# Shaping a minibinder against Shenzhenvirus Peptidase S8

Our target is Peptidase S8 from Shenzhenvirus, or possibly one domain of it. The site is almost entirely helical, a long hydrophobic surface bordered by charged side chains. The binder has 68 residues and lays two helices against it.

Here is the target: MDEITFKLIRDKAEVDLLIALRSSIDEVYMSAKNERKNQMEEAGYDTKEPDINRSCHTYALADTMEWLVRAVDSYIEVGIATMESATETKH

And here is the starting design: MSAKERREEMLRIWKENRKELIAEMEDLVFNSDLDPDEILEKMIELLRKFIRVVFDKFQEVIEEDEEQ

Here is the predicted structure of the unmutated complex.
Amino acid sequence: MDEITFKLIRDKAEVDLLIALRSSIDEVYMSAKNERKNQMEEAGYDTKEPDINRSCHTYALADTMEWLVRAVDSYIEVGIATMESATETKH
Amino acid sequence: MSAKERREEMLRIWKENRKELIAEMEDLVFNSDLDPDEILEKMIELLRKFIRVVFDKFQEVIEEDEEQ
């Protein structure tokens, strides 16, 4: 694979992937937070209690982190496969 | 190195660096005193930094292969 093709894949990651993640991350976090609060309320906890509320926020952020990592994993794997196809004419 | 071997090396590089990214993000989530909005922004900044580091290492693999 030539250097120009690699730089295009890298620059696309910084522009397209990060823009897409930035545009979605707030909704992902809010959805995760609401789900964590619902689960805690179903278990009988008062989600307005400060320690419970903080726990919901913290675990929602962890859920959001997992979402980010999975999205990047997929992008990196696709990016590597694209670089291999650009190097080989028989893909 | 074969195209398969290069692909496996790049995936190994990503998986090793991913452990460091996760550790830094976990520190933000569990050990910082920042508001959730600030943590979300810092996650994106941290991701930008790690993507650059990883692709610089990928470029080293490609350059070594092309020099053969």
């Amino acid at each position: 694979m030539d250097e120009i093709t690699f730089k295009l894949i890298r620059d696309k990651a910084e522009v397209d992937l990060l823009i897409a993640l930035r545009s979605s991350i707030d909704e992902v976090y809010m959805s995760a937070k609401n789900e964590r609060k619902n689960q805690m309320e179903e278990a009988g906890y008062d989600t307005k209690e400060p320690d419970i509320n903080r726990s919901c926020h913290t675990y929602a952020l962890a859920d959001t982190m997992e979402w980010l990592v999975r999205a990047v994993d997929s992008y990196i794997e696709v990016g590597i496969a694209t670089m291999e196809s650009a190097t080989e004419t028989k893909h | 190195m074969s195209a398969k071997e290069r692909r496996e090396e790049m995936l190994r590089i990503w998986k090793e660096n991913r452990k460091e990214l996760i550790a830094e993000m976990e520190d933000l989530v569990f050990n910082s005193d920042l508001d959730p909005d600030e943590i979300l922004e810092k996650m994106i900044e941290l991701l930008r930094k790690f993507i650059r580091v990883v692709f610089d290492k990928f470029q080293e693999v490609i350059e070594e292969d092309e020099e053969q």

Every structure and binding effect we discuss is a computed prediction, and none comes from an experiment. At each step, we compare a variant with the working design, the best one so far.

## Tyrosine in place of Gln59

We begin on the binder's second helix with tyrosine in place of Gln59, and predicted binding is stronger. The glutamine hydrogen-bonds to the target's Glu3 and rests against Phe6. Tyrosine lies against both and reaches Met1 too, so a broad ring seems to suit this end of the site. We carry it forward.

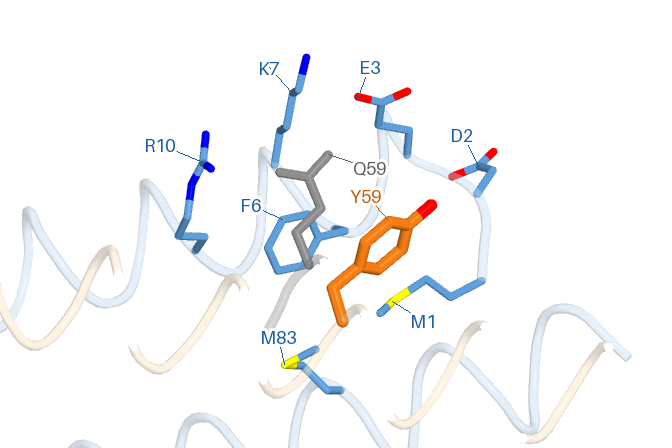
Tyrosine (orange) in place of Gln59 (gray), with target residues in blue, including Met1, Glu3 and Phe6. Here and below, any dashes link polar atoms that lie close in one sampled model; the description keeps to bonds found in a majority of the models.

## Leucine in place of Ile44, tyrosine in place of Phe55

With leucine in place of Ile44 and tyrosine in place of Phe55, predicted binding is improved. Leucine keeps isoleucine's contacts with the target's Arg22 and Ile25 and adds Leu21. Tyrosine sits much as phenylalanine does, against the target's Phe6, Arg10, Ala13 and Met83, though it loses Gly79.

Elsewhere, binder Glu41 gains a salt bridge to Arg22, and binder Tyr59 gains hydrogen bonds to the target's backbone. We cannot divide the credit between the mutations, and both join the working design.

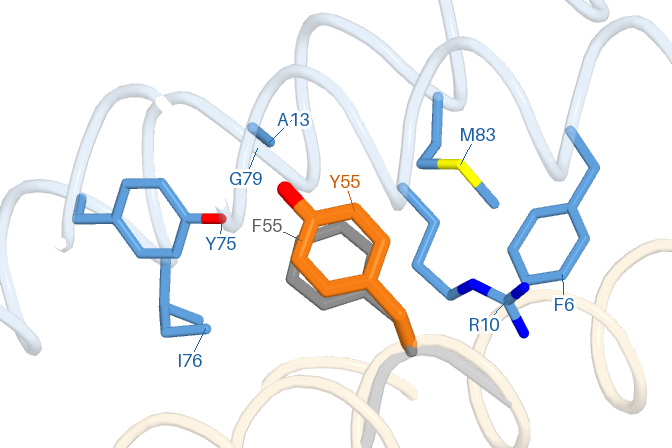
Tyrosine in place of Phe55, with the target's Phe6, Arg10, Ala13 and Met83.

## Leucine in place of Met25

On the first helix, leucine in place of Met25 leaves predicted binding essentially unchanged. Either side chain leans on the target's Met65, which suggests that one medium-sized hydrophobic residue can stand in for the other here. We keep methionine.

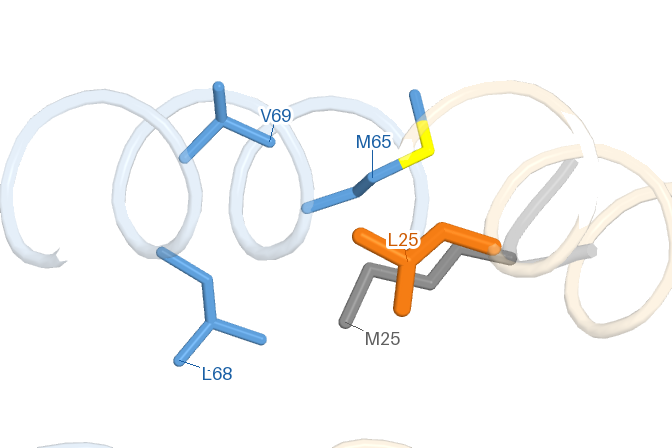
Leucine in place of Met25, near the target's Met65, Leu68 and Val69.

## Serine in place of Leu44, tyrosine in place of Phe58, lysine in place of Glu66

Now take serine in place of Leu44, tyrosine in place of Phe58 and lysine in place of Glu66. Predicted binding is far weaker. Small, polar serine loses the target's Leu21 and only grazes Leu18, Arg22 and Ile25. The ring at 58 leaves the target's Ile76 and Ile80 for Met83, while lysine preserves the hydrogen bond to Met1's backbone.

Lost hydrophobic packing at 44 or 58 is a plausible cause, though neither mutation is tested alone. We discard all three.

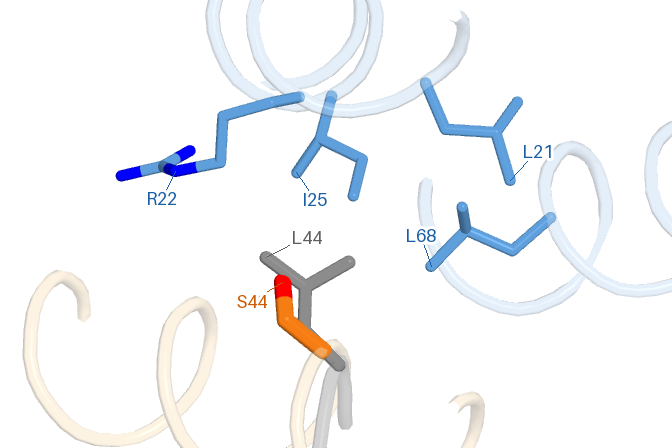
Serine in place of Leu44, with the target's Leu21, Arg22 and Ile25.

## Glutamine in place of Arg6

Glutamine in place of Arg6 sharply reduces predicted binding. Arginine only brushes the target's Glu84, and glutamine makes no lasting contact, so the direct contacts hardly explain so large a loss.

Perhaps the positive charge helps position the helix beside this acidic patch. Other contacts do slip: binder Met10, Arg18 and Phe58 lose their packing against the target's Glu84, Asp73 and Ile76, respectively. Arg6 stays.

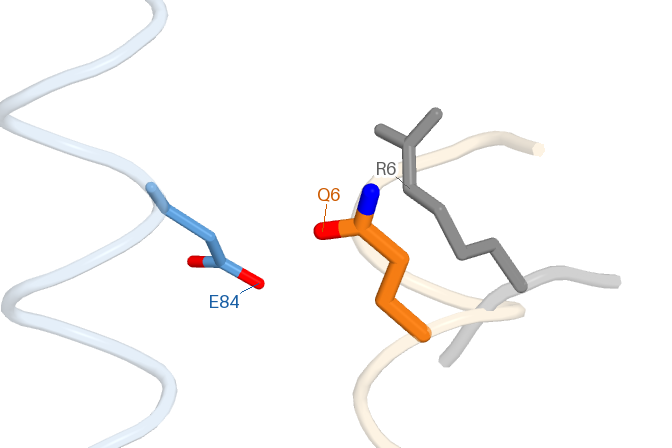
Glutamine in place of Arg6, shown with the target's Glu84.

## Arginine in place of Glu41

This step reverses a charge, with arginine in place of Glu41, and predicted binding is about the same. Glutamate forms a salt bridge with the target's Arg22, whereas arginine finds no stable partner. That bridge apparently contributes little, as often happens when water competes for the charges. The working design retains glutamate.

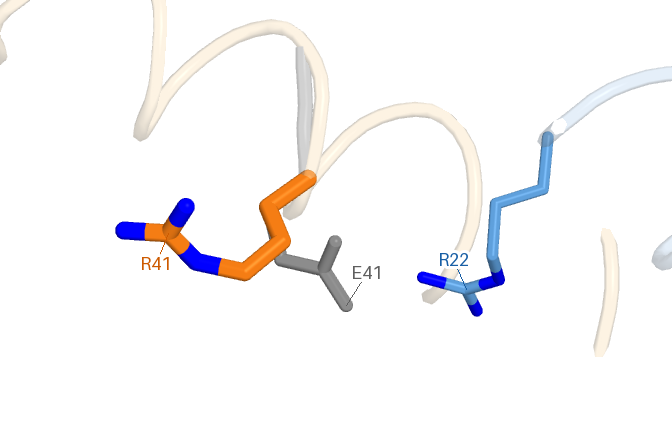
Arginine in place of Glu41, shown with the target's Arg22.

## Alanine in place of Arg6, leucine in place of Met10

Put alanine in place of Arg6 and leucine in place of Met10, and predicted binding is much weaker. Alanine loses arginine's light touch on the target's Glu84. Methionine lies against the target's Ile80 and Glu84, while the shorter, branched leucine scarcely reaches Ile80. Binder Leu11, Arg18 and Phe58 lose packing as well.

Since replacing Arg6 alone is already costly, we cannot say how much leucine adds to the damage. Neither mutation is kept.

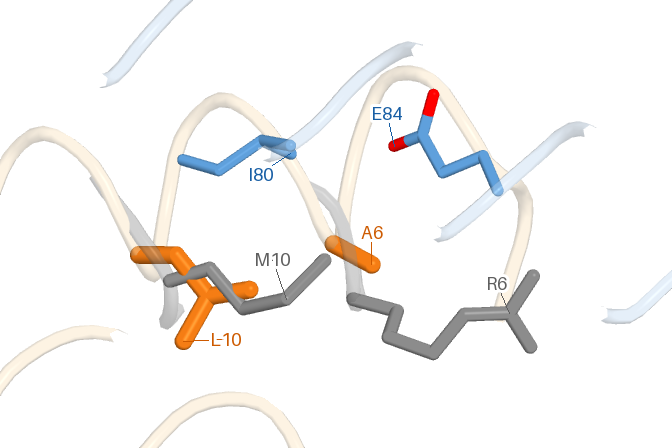
Alanine in place of Arg6 and leucine in place of Met10, with the target's Ile80 and Glu84.

## Glutamine in place of Arg7 and Glu66, lysine in place of Arg52

Next come glutamine in place of Arg7, lysine in place of Arg52 and glutamine in place of Glu66. Predicted binding hardly moves. Position 7 trades its salt bridge and hydrogen bond with the target's Glu84 for packing against Ile80 and Glu84. Binder Arg6 picks up the bridge, which may compensate.

Lysine still pairs with the target's Glu14, shedding both an attraction to Asp11 and a likely repulsion from Arg10. Position 66 keeps its bond to Met1's backbone. We leave the working design as it is.

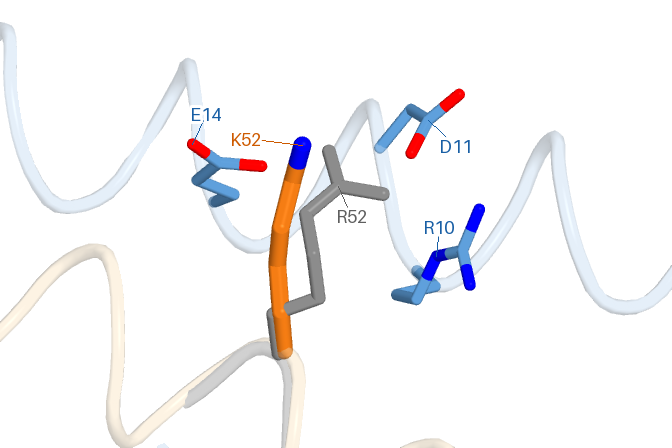
Lysine in place of Arg52, with the target's Arg10, Asp11 and Glu14.

## Lysine in place of Ala3, leucine in place of Glu26, valine in place of Leu47

With lysine in place of Ala3, leucine in place of Glu26 and valine in place of Leu47, predicted binding is stronger. Where alanine merely skims the target's Glu84, lysine reaches Glu88 and forms a salt bridge. Leucine offers the target's Met65 a hydrophobic neighbour instead of a charged one. Valine keeps position 47's contact with the target's Val72 and adds Leu68.

Each makes chemical sense, but any of them could account for the gain. All three go forward.

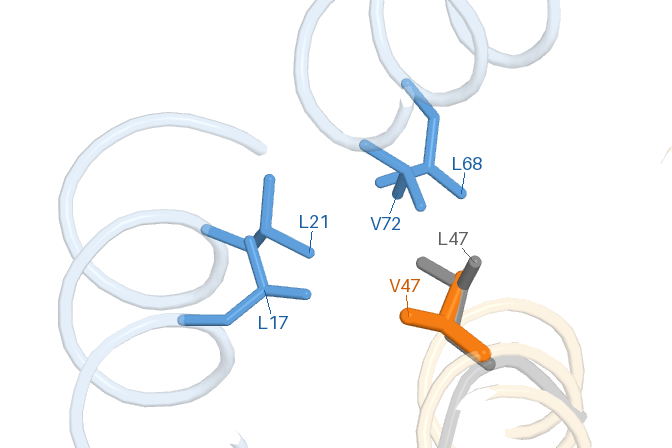
Valine in place of Leu47, among the target's Leu17, Leu21, Leu68 and Val72.

## Leucine in place of Tyr55

Leucine in place of Tyr55 reduces predicted binding. The tyrosine spans the target's Phe6, Arg10, Ala13 and Met83, and leucine holds on to Arg10 alone. Nearby, binder Ile51 and Arg52 also lose some contacts. It seems to take an aromatic ring to bridge these target helices, so we keep tyrosine.

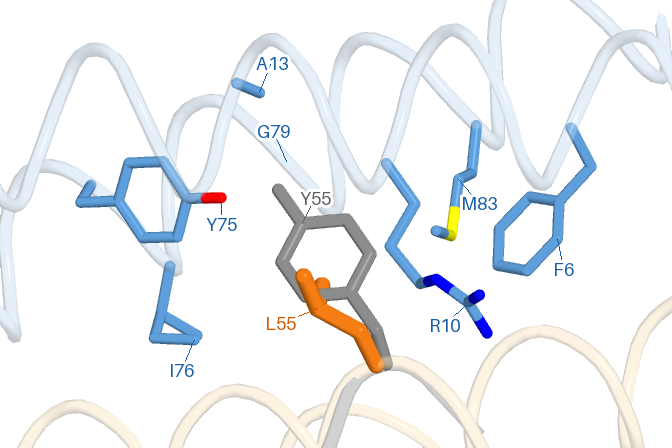
Leucine in place of Tyr55, with the target's Phe6, Arg10, Ala13 and Met83.

## Glutamate in place of Pro36

With glutamate in place of Pro36, predicted binding is effectively unchanged. Proline nestles against the target's Tyr29, His57 and Leu61. Glutamate gives up Leu61, but hydrogen-bonds to Tyr29 and His57 and pairs with Lys33. Those new bonds may only repay the lost packing and the cost of stripping water from a charge. Proline remains.

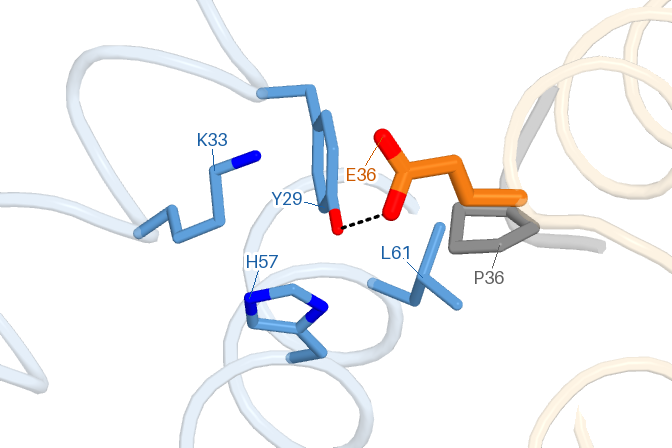
Glutamate in place of Pro36, with the target's Tyr29, Lys33, His57 and Leu61.

## Isoleucine in place of Val29, phenylalanine in place of Met43

Here we have isoleucine in place of Val29 and phenylalanine in place of Met43, and predicted binding stays about level. Isoleucine keeps the target's Leu61 and Ala62 while exchanging Thr58 for Met65. Phenylalanine adds Leu68 to methionine's contact with Met65. Meanwhile binder Phe30 loses Ala62, so the extra bulk may mostly redistribute packing. We adopt neither.

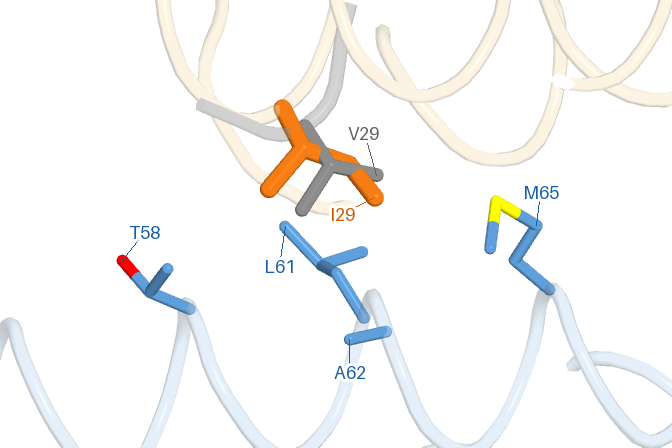
Isoleucine in place of Val29, with the target's Thr58, Leu61, Ala62 and Met65.

## Isoleucine in place of Val47, lysine in place of Arg48

Isoleucine in place of Val47, together with lysine in place of Arg48, makes little difference to predicted binding. Isoleucine extends to the target's Leu21 while retaining Leu68 and Val72. Lysine lies along the target's Glu14 and Leu18, as arginine does, and adds a salt bridge to Glu14. The contacts do not explain why these additions bring no gain. Valine and arginine stay.

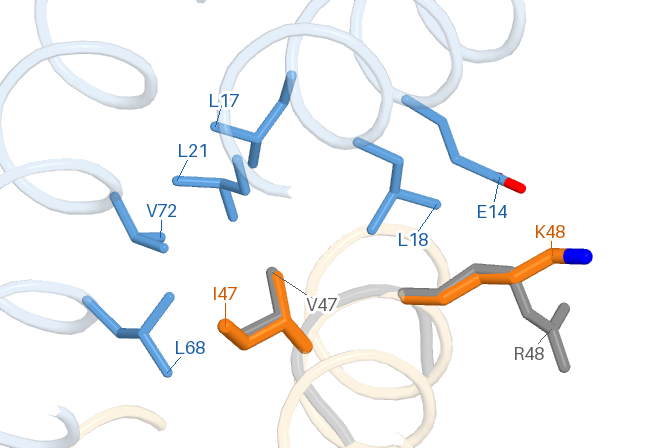
Isoleucine in place of Val47 and lysine in place of Arg48, with the target's Glu14, Leu18, Leu21, Leu68 and Val72.

## Isoleucine in place of Val29

Now we see isoleucine in place of Val29 on its own, and predicted binding is practically unchanged. Both residues touch the target's Thr58 and Leu61, and isoleucine swaps Ala62 for Met65. There appears to be room for the extra carbon but no reward for it, so we keep valine.

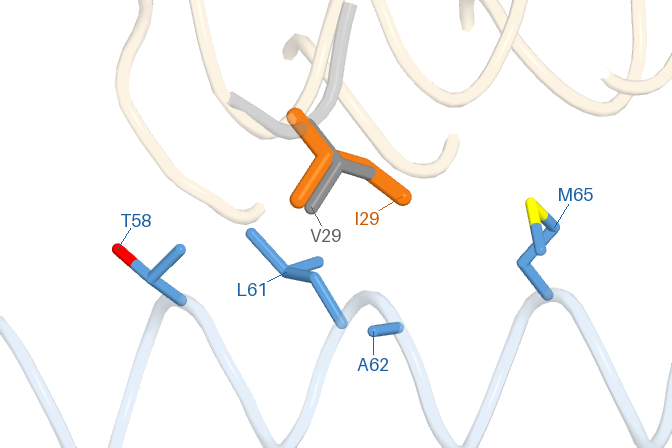
Isoleucine in place of Val29, beside the target's Thr58, Leu61, Ala62 and Met65.

## Phenylalanine in place of Tyr59

Phenylalanine in place of Tyr59 leaves predicted binding about where it is. Removing the hydroxyl removes the hydrogen bonds to the backbone of the target's Met1 and Glu3, yet the ring still covers Glu3 and Phe6 and now meets Asp2. This suggests that tyrosine's earlier advantage over glutamine comes mainly from its ring. Tyrosine remains in the working design.

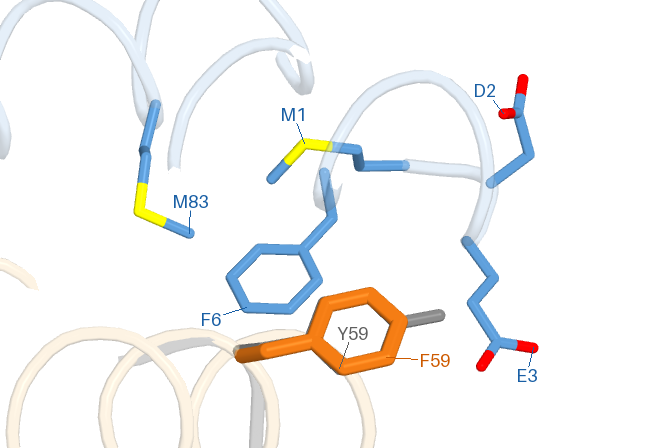
Phenylalanine in place of Tyr59, with the target's Met1, Asp2, Glu3 and Phe6.

## Valine in place of Ile39

With valine in place of Ile39, we see no real change in predicted binding. Both branched side chains reach the target's Leu61, so isoleucine's additional carbon seems dispensable. With nothing gained, we stay with isoleucine.

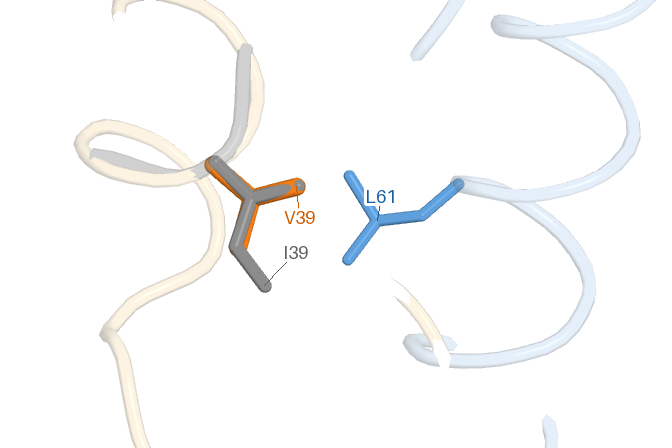
Valine in place of Ile39, beside the target's Leu61.

## Tryptophan in place of Met43

This step puts tryptophan in place of Met43, and predicted binding holds roughly steady. Methionine contacts the target's Met65, while the large ring also covers Leu61, Thr64 and Leu68. However, binder Val29 loses the target's Thr58 and Ala62, and binder Phe30 loses Ala62 too. What one helix gains, the other may be giving up. We keep methionine.

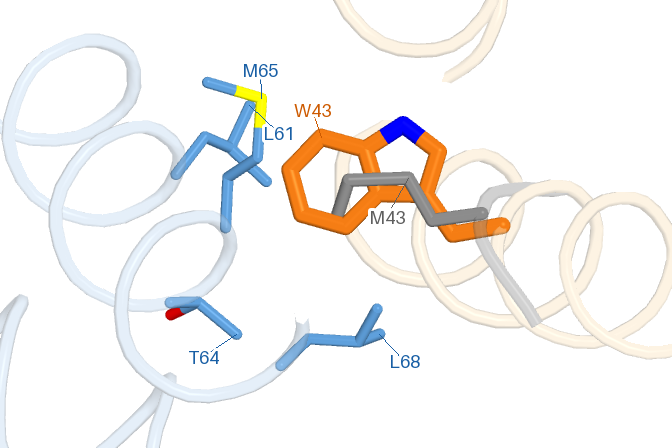
Tryptophan in place of Met43, with the target's Leu61, Thr64, Met65 and Leu68.

## Threonine in place of Pro36

Threonine in place of Pro36 gives much the same predicted binding. It keeps proline's contact with the target's Tyr29 but lets go of His57 and Leu61. Taken with the glutamate result, this points to a tolerant position, where all three residues still meet Tyr29. Proline is retained.

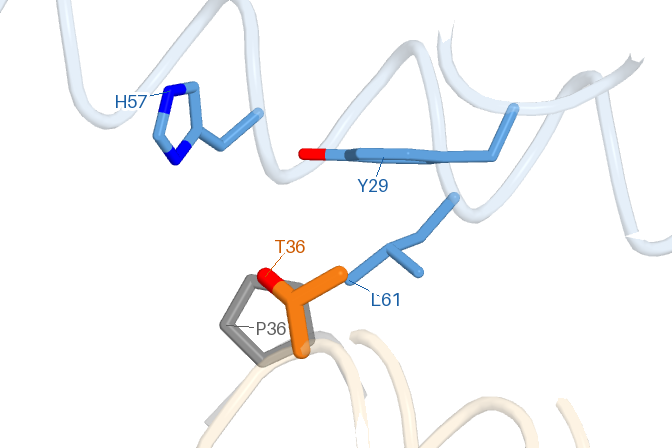
Threonine in place of Pro36, with the target's Tyr29, His57 and Leu61.

## Phenylalanine in place of Val47

With phenylalanine in place of Val47, predicted binding is weaker. Valine sits against the target's Leu68 and Val72. The ring keeps Val72, loses Leu68 and reaches Leu17, Leu18 and Leu21, so a shortage of contacts is not the explanation. More likely, a rigid ring crowds a space that accommodates smaller aliphatic side chains. Valine stays.

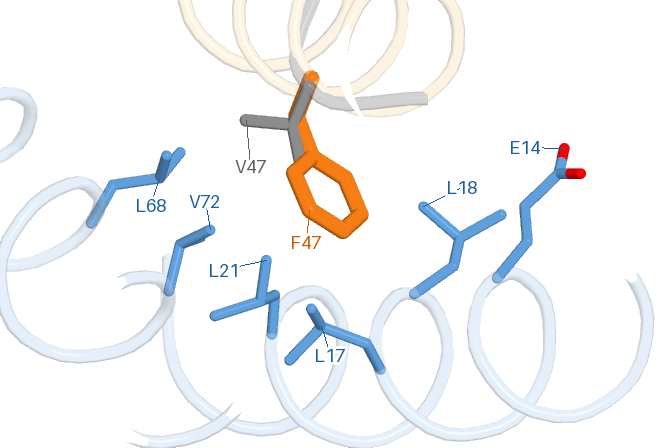
Phenylalanine in place of Val47, among the target's Leu17, Leu18, Leu21, Leu68 and Val72.

## The resulting design

The best design overall is this one: MSKKERREEMLRIWKENRKELIAEMLDLVFNSDLDPDEILEKMLELVRKFIRVVYDKFYEVIEEDEEQ

It carries lysine in place of Ala3, leucine in place of both Glu26 and Ile44, valine in place of Leu47, and tyrosine in place of both Phe55 and Gln59. Its predicted binding is far stronger than the starting design's, and its interface is modelled with confidence.

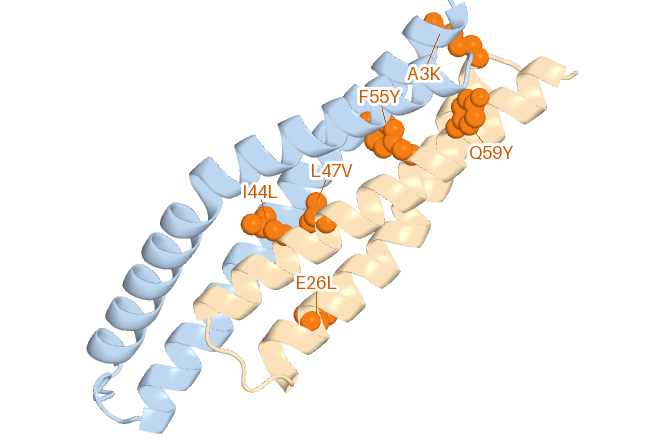
The whole final complex, with the target pale blue, the binder pale orange and side chains that differ from the start as orange spheres.

## What this target wants from a binder

Along the middle of the site, the predictions favor hydrophobic side chains of moderate size. That means binder Leu44 against the target's Leu21 and Ile25, valine or isoleucine at 47 against Leu68 and Val72, and nonpolar residues at 25, 26 and 43 around Met65, though 43 also accepts large rings.

They favor aromatic rings at binder positions 55 and 59, around the target's Phe6. They also favor keeping binder Phe58 against Ile76 and binder Met10 against Ile80 and Glu84. Every large loss disturbs both, although neither is mutated alone. Binder Trp14 and Arg18 engage the target's Asp73, but their importance is untested.

Near the target's Glu84 and Glu88, the predictions favor positive charge, most clearly binder Arg6 and possibly Lys3. Salt bridges from binder positions 36, 41 and 48 seem to matter little.

The predictions argue against replacing Arg6, giving up the ring at 55 or putting a ring at 47, and, less certainly, against a small polar residue at 44. Extra bulk at 29 and 43 is tolerated, but it brings no predicted gain.